# Designing a minibinder for a TfoX N-terminal domain-containing protein

Our target was the TfoX N-terminal domain-containing protein from Saccharospirillum.

Target sequence: MDKINRSRRIHYLLQFIPEDLTPQVGIYFGEHVVRVEGQLCLVVTLDGDVGIRATDPELEAKLLRTCGRRNWVAHGRVYEQWYLLPGDQALGQAPVTDWVRQSAEGSAALARREEARMRS

Starting binder: SALRALFRLYLSLASLLLSSADALLERGNPAEVKRIFERRLNALDRFYNRAFRALERKERKGGGGKKKKKEEEEEEEEEEEEEQ

A model of the two together, with the target as the first chain:
Amino acid sequence: MDKINRSRRIHYLLQFIPEDLTPQVGIYFGEHVVRVEGQLCLVVTLDGDVGIRATDPELEAKLLRTCGRRNWVAHGRVYEQWYLLPGDQALGQAPVTDWVRQSAEGSAALARREEARMRS
Amino acid sequence: SALRALFRLYLSLASLLLSSADALLERGNPAEVKRIFERRLNALDRFYNRAFRALERKERKGGGGKKKKKEEEEEEEEEEEEEQ
Repeated sequence: MDKINRSRRIHYLLQFIPEDLTPQVGIYFGEHVVRVEGQLCLVVTLDGDVGIRATDPELEAKLLRTCGRRNWVAHGRVYEQWYLLPGDQALGQAPVTDWVRQSAEGSAALARREEARMRS
Repeated sequence: SALRALFRLYLSLASLLLSSADALLERGNPAEVKRIFERRLNALDRFYNRAFRALERKERKGGGGKKKKKEEEEEEEEEEEEEQ
């Protein structure tokens, strides 16, 4: 998938992340990613697939049921907590939009726990 | 908040750029249009992230010291290395 279409996809998905989390778009080994409070939560791969980080067991069970064990691979590394949806799936519909939001919220919670641990 | 307002502005500008690209792809050289707008979207993302970090430093510190500024610059360099 070309870069402008991958950019369109990641910017479209940003709309489903709560504004209060102020997500940041970046590049991670050539792939568009979203960070929330420094934590990666979303990727659009070079093939145009959407990778969602399973930030808790409930979200992981939902992603595993839909995606199977199809994990994100980047720079030769398998990201086992990350599940890939084909980019032509119903990305603007309820289960996917809820999963994007849940991953962003869970990633923010992970970042806050990490920050609190480092202060103590 | 200022960060939320910045994010809304960012989303509006990204949407405008993508809509402008769509309009020009109907009329022009597709490869040239895609290259121009990909660069513009990357520049917007870099601007947003720099503005975000500046606002975050201001809210957290009320001014920031040299040491903290150096640490933030190192984090930016690390992210750029990861992108390459």

All structures and outcomes here were predicted by computation, and none was verified by measurement.

## The helices facing target R8 and E19

Trial 1 mutated the starting binder, our first template, or best design so far. With R8K, F52K and E79R, it was expected to bind far less tightly. Binder R8 had formed a salt bridge with target E19, F52 had rested against target T22 and Q24, and E79 had grazed target I27. The variant could not be placed reliably, leaving the cause open.

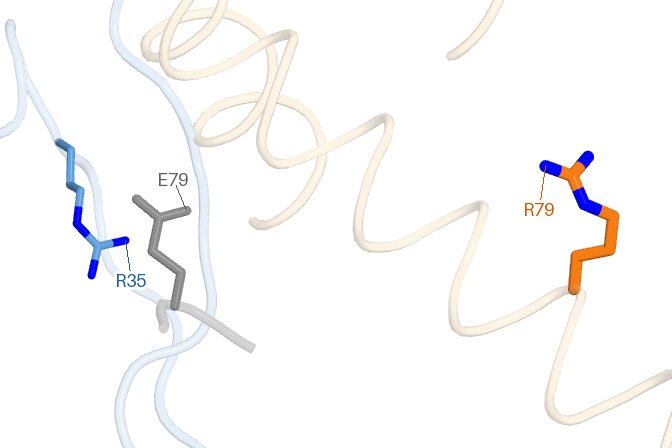
E79R near target R35, overlaid on the earlier pose, with the old side chain gray, the new orange and the target blue. Only one of the repeated predictions is pictured each time, with dashes for its possible hydrogen bonds; the text counts only contacts that most of the models share.

According to the prediction, trial 2's L18K and E82T variant bound far worse than the template. Its position was uncertain, but lysine may have been repelled by target R8, which L18 had touched, and threonine could not keep E82's salt bridge to target R35.

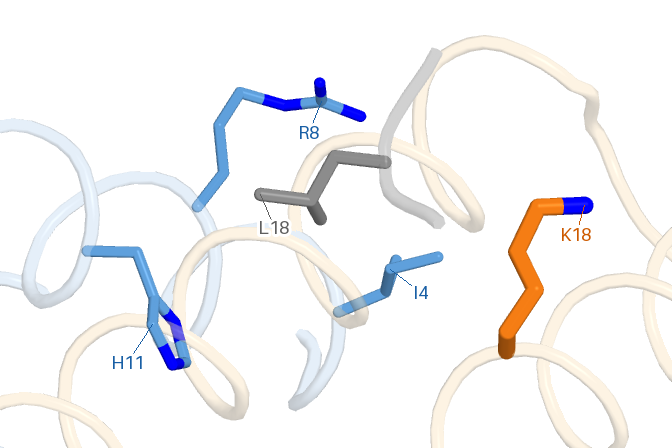
L18K overlaid on the earlier pose, with target I4, R8 and H11.

In trial 3, L18A and E83Q left a weaker predicted binder, again without a dependable pose. Alanine probably offered target R8 too little surface, though the loop residue E83, which had skimmed target Y28, changed too.

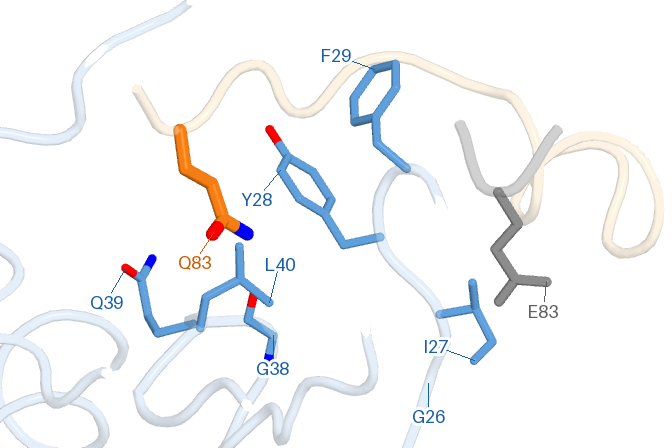
E83Q overlaid on the earlier pose, around target I27, Y28 and F29.

If tested, trial 4's Y10E and F52V should come out far behind the template. Binder Y10 had hydrogen-bonded to target H11 and lain against target H11 and L14. No trustworthy complex emerged, but glutamate plausibly made a poor substitute for that ring.

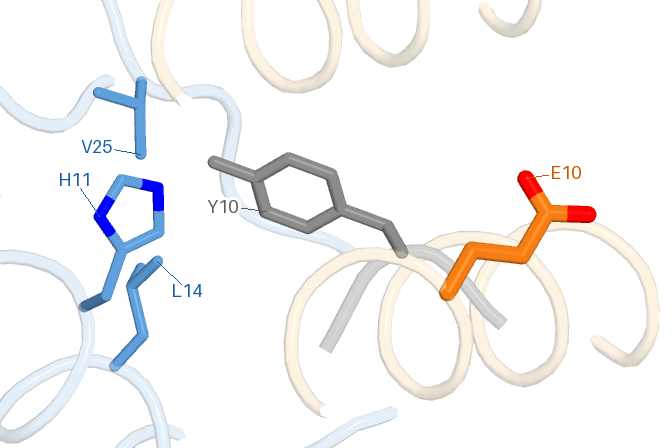
Y10E overlaid on the earlier pose, with target H11, L14 and V25.

L3T and R8N, in trial 5, left the modelled hold far looser. L3 had only brushed target T22, so although the new pose was unclear, the likelier cost was losing binder R8's charge opposite target E19.

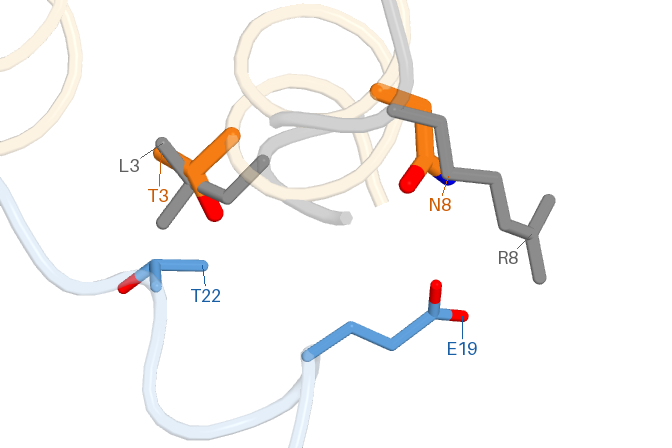
R8N and L3T with target E19 and T22.

With F7Y and N49I, trial 6's binder was expected to bind far less tightly, and its placement was unresolved. F7 had nestled against target E19, T22 and P23. N49 had hydrogen-bonded to target Q24 and the target V25 backbone, a polar setting that perhaps did not suit isoleucine.

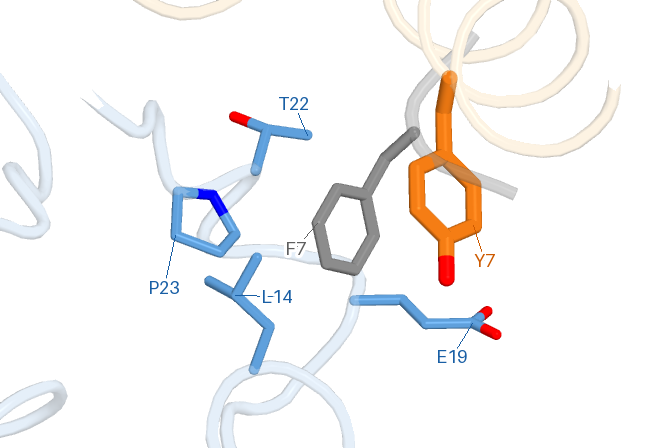
F7Y overlaid on the earlier pose, with target L14, E19, T22 and P23.

According to the prediction, trial 7's F7Y and L18F variant bound far better, and it became the template. Y7 kept the same partners, while F18 reached beyond target R8 to target S7 and H11. That broader packing may have outweighed the contacts lost by binder A14 and D45. Notice that F7Y appeared in both of these trials, so the difference lay in its companions.

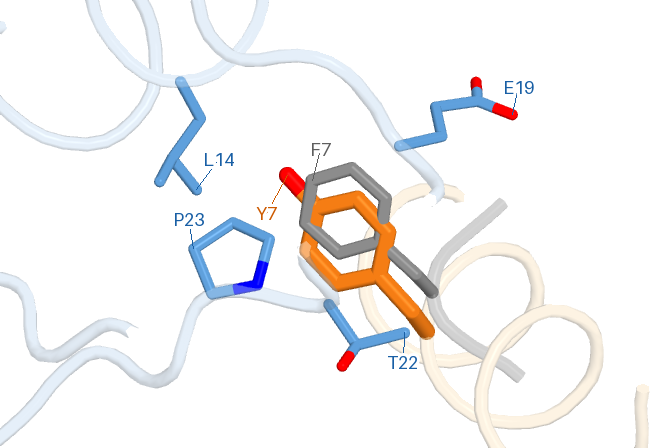
F7Y with target L14, E19, T22 and P23.

## Target T22 and the binder's second helix

In trial 8, L3R, R53F and E75Q left a stronger predicted binder, and all three joined the template. R3 hydrogen-bonded to target T22 where leucine had simply packed, a plausible source of the gain. F53 only grazed target Q24, Q75 made no lasting contact, and F52 lost touch with target T22.

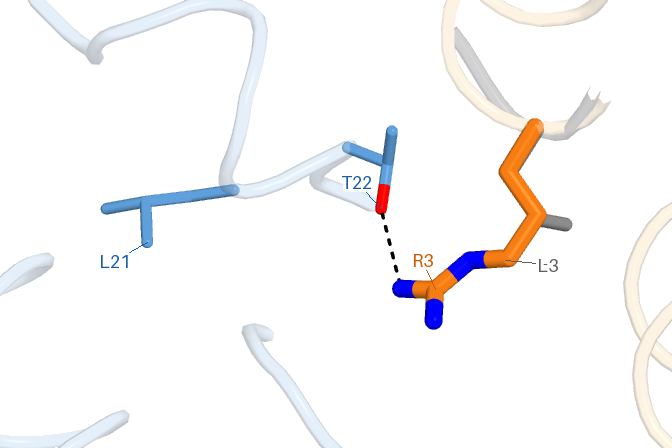
L3R with target L21 and T22.

Put to the test, trial 9's R8N and E74D should fall far behind the template. The binder shifted, and short, neutral N8 scarcely reached target E19, while position 74 lost only glancing contacts. The missing salt bridge was again the natural suspect.

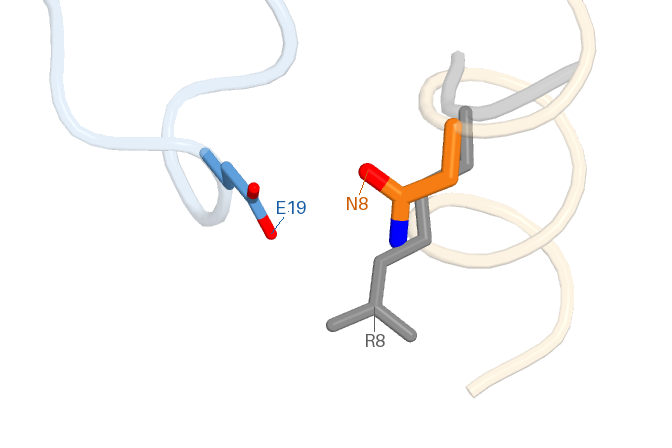
R8N with target E19.

Trial 10's E38Q, E74L and E78T left the computed hold looser. Q38, on the second helix, gained hydrogen bonds to target S7 and the target I4 backbone, and the other two positions shed only faint contacts. However, salt bridges from binder R4 to target D20 and binder R60 to target E115 disappeared, possibly costing more than was gained.

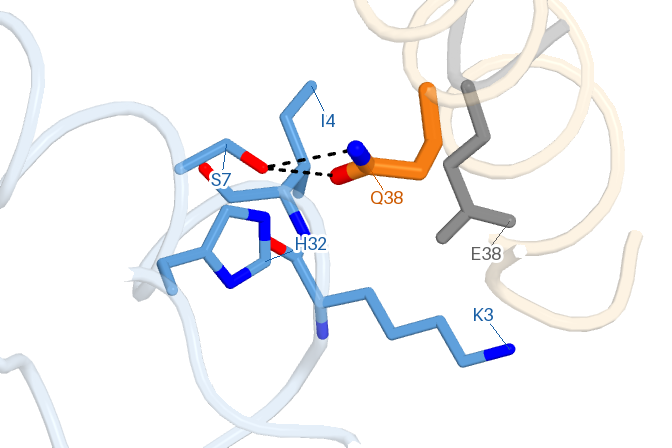
E38Q with target K3, I4, S7 and H32.

With Y48L and E77D, trial 11's binder was expected to bind far less tightly. Y48 had hydrogen-bonded to the target P23 backbone and leaned on target Q24; leucine, lacking ring and hydroxyl, did neither. The shorter D77 also lost a salt bridge to target R35, so either mutation could have mattered.

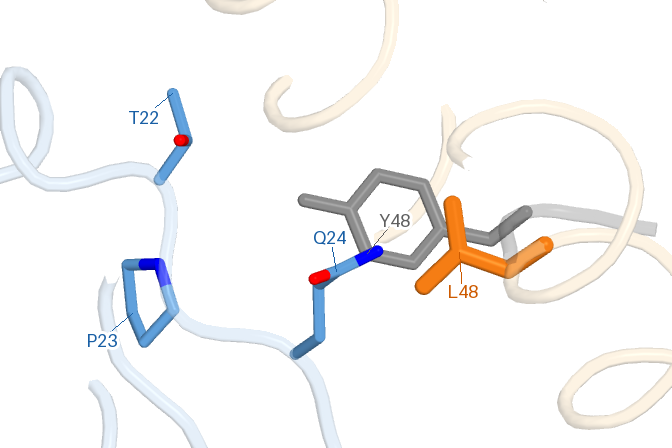
Y48L with target T22, P23 and Q24.

## Around target H11

The prediction had trial 12's Y10R and E81F variant binding far worse than the template, with no reliable placement. Binder Y10's ring against target H11 was gone again, although loop residue E81 had also held target I27 and G30.

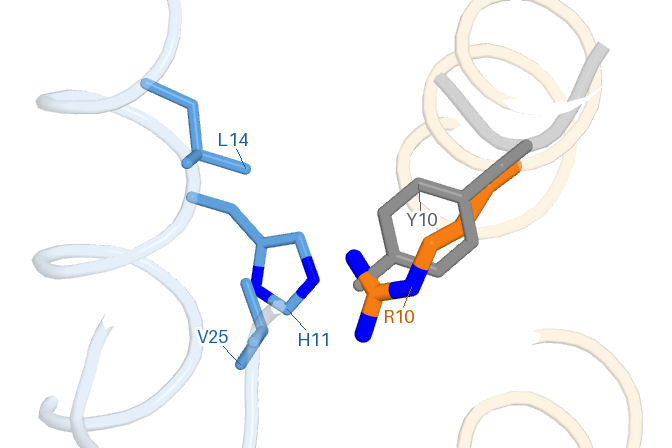
Y10R with target H11, L14 and V25.

In trial 13, L11R and L41K left a stronger predicted binder, our next template. Both leucines had hardly reached the target. Now R11 lay against target L14, K41 packed against and hydrogen-bonded to target H11, and Y10 picked up target V25, though N49 lost its backbone bond there. Long side chains with polar tips apparently spanned the gap better.

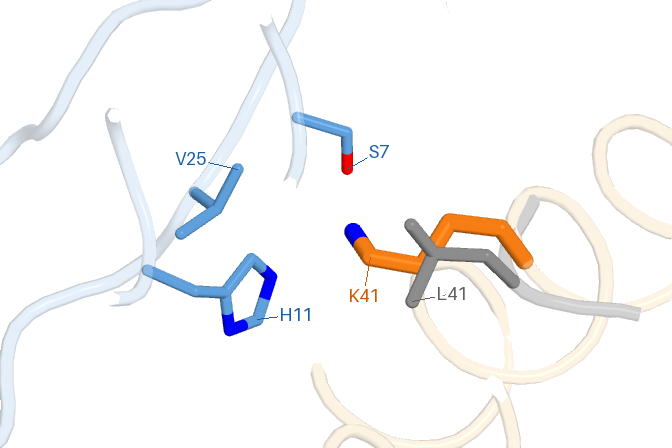
L41K with target S7, H11 and V25.

If tested, trial 14's Y10T, N49V and E81Y should trail the template by a long way. The pose was uncertain, but E81 had lacked a steady partner, so suspicion fell on removing Y10's grip on target H11 and V25, or N49's hydrogen bond to target Q24.

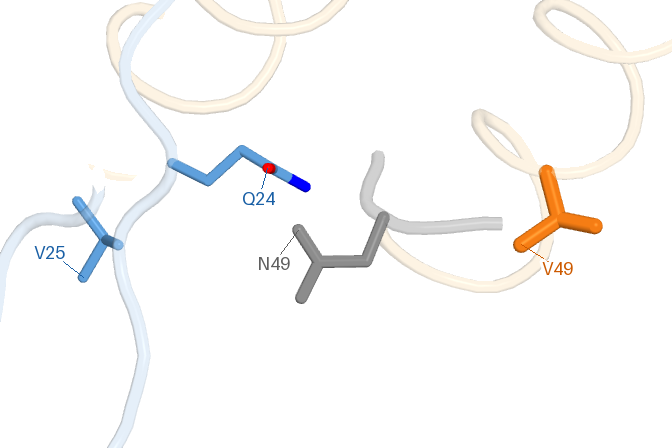
N49V overlaid on the earlier pose, with target Q24 and V25.

## The flanks of the interface

R4K and Q84E, in trial 15, left the predicted hold about as it was, and the template stayed. Lysine preserved the positive charge and the salt bridge to target D20, while the binder's terminal residue remained unengaged.

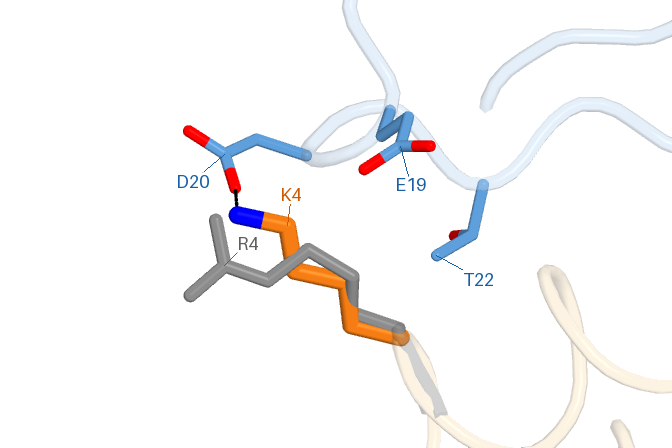
R4K with target E19, D20 and T22.

With F52V and E56M, trial 16's binder was expected to bind more tightly, and both mutations were kept. In a shifted pose, V52 touched target T22 as well as Q24, and M56 settled against target E37, where glutamate's like charge may have been unwelcome. Binder R3 and R11 gained hydrogen bonds to the target backbone, while Y10 left target V25 and N49 lost a hydrogen bond to target Q24. F52V's presence here hinted that Y10E had been trial 4's problem, though the templates differed.

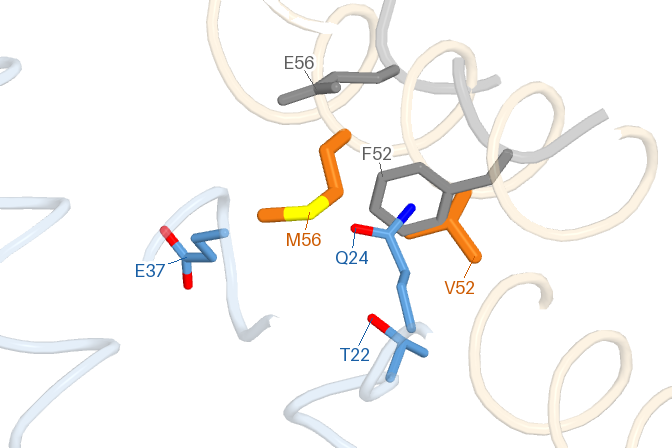
F52V and E56M with target T22, Q24 and E37.

According to the prediction, trial 17's F18Y and D45P variant bound far worse than the template. Y18 added hydrogen bonds to target S7 and H11, but the binder moved, and R3 and R11 lost their bonds to the target backbone. Position 45 still just brushed target V25, so its contacts explained little. Proline may have distorted the second helix, though the added hydroxyl could not be ruled out.

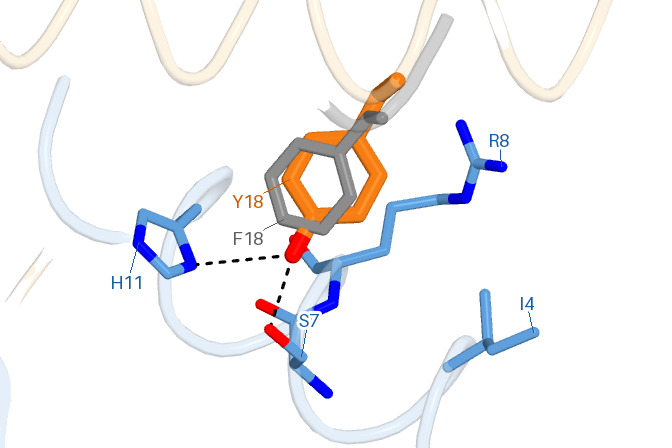
F18Y with target I4, S7, R8 and H11.

In trial 18, E78Q and E79D left a roughly equal predicted binder, and neither was kept. Q78 stayed unengaged, while D79, in a shifted pose, reached the target I27 backbone and formed a salt bridge with target R35. Why these loop contacts brought no gain was unclear.

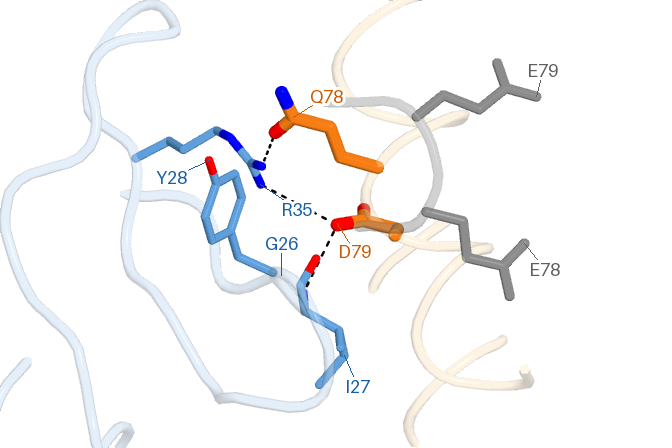
E79D and E78Q near target I27 and R35, with the old binder overlaid on the new pose.

## What this target wanted

The best design came from trial 16 and was predicted to bind far better than the start. It carried L3R, F7Y, L11R, L18F, L41K, F52V, R53F, E56M and E75Q.

Final binder: SARRALYRLYRSLASLLFSSADALLERGNPAEVKRIFERRKNALDRFYNRAVFALMRKERKGGGGKKKKKEEEEQEEEEEEEEQ

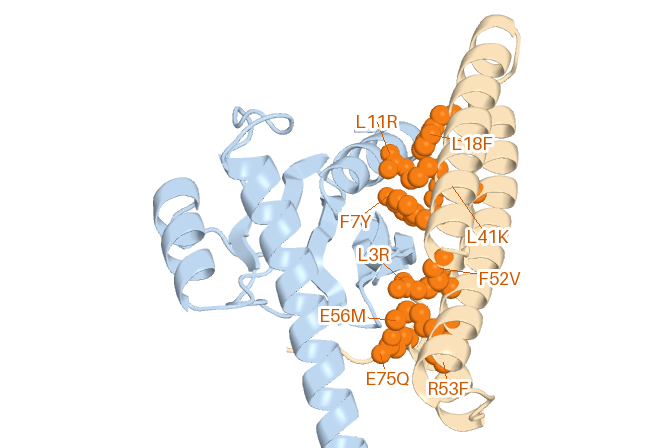
The whole final complex, target pale blue and binder pale orange, with side chains that differ from the start as orange spheres.

So what should we take away? On the binder's first helix, the predictions favored aromatic rings: Y7 against target E19, T22 and P23, Y10 on target H11, and F18 across target S7, R8 and H11. They also favored arginine at 8 facing target E19, arginine or lysine at 4 facing target D20, and long polar side chains at 3 and 11.

On the second helix, they favored K41 reaching target H11, hydrogen bonding from Y48 and N49 along target T22 to V25, and nonpolar V52 and M56. Because mutations came in groups, these individual preferences remained inferences.

The predictions disfavored variants that replaced binder R8, Y10, Y48 or N49, put alanine or lysine at 18, or introduced proline into the second helix. And as trials 10, 17 and 18 showed us, new hydrogen bonds alone did not guarantee tighter predicted binding.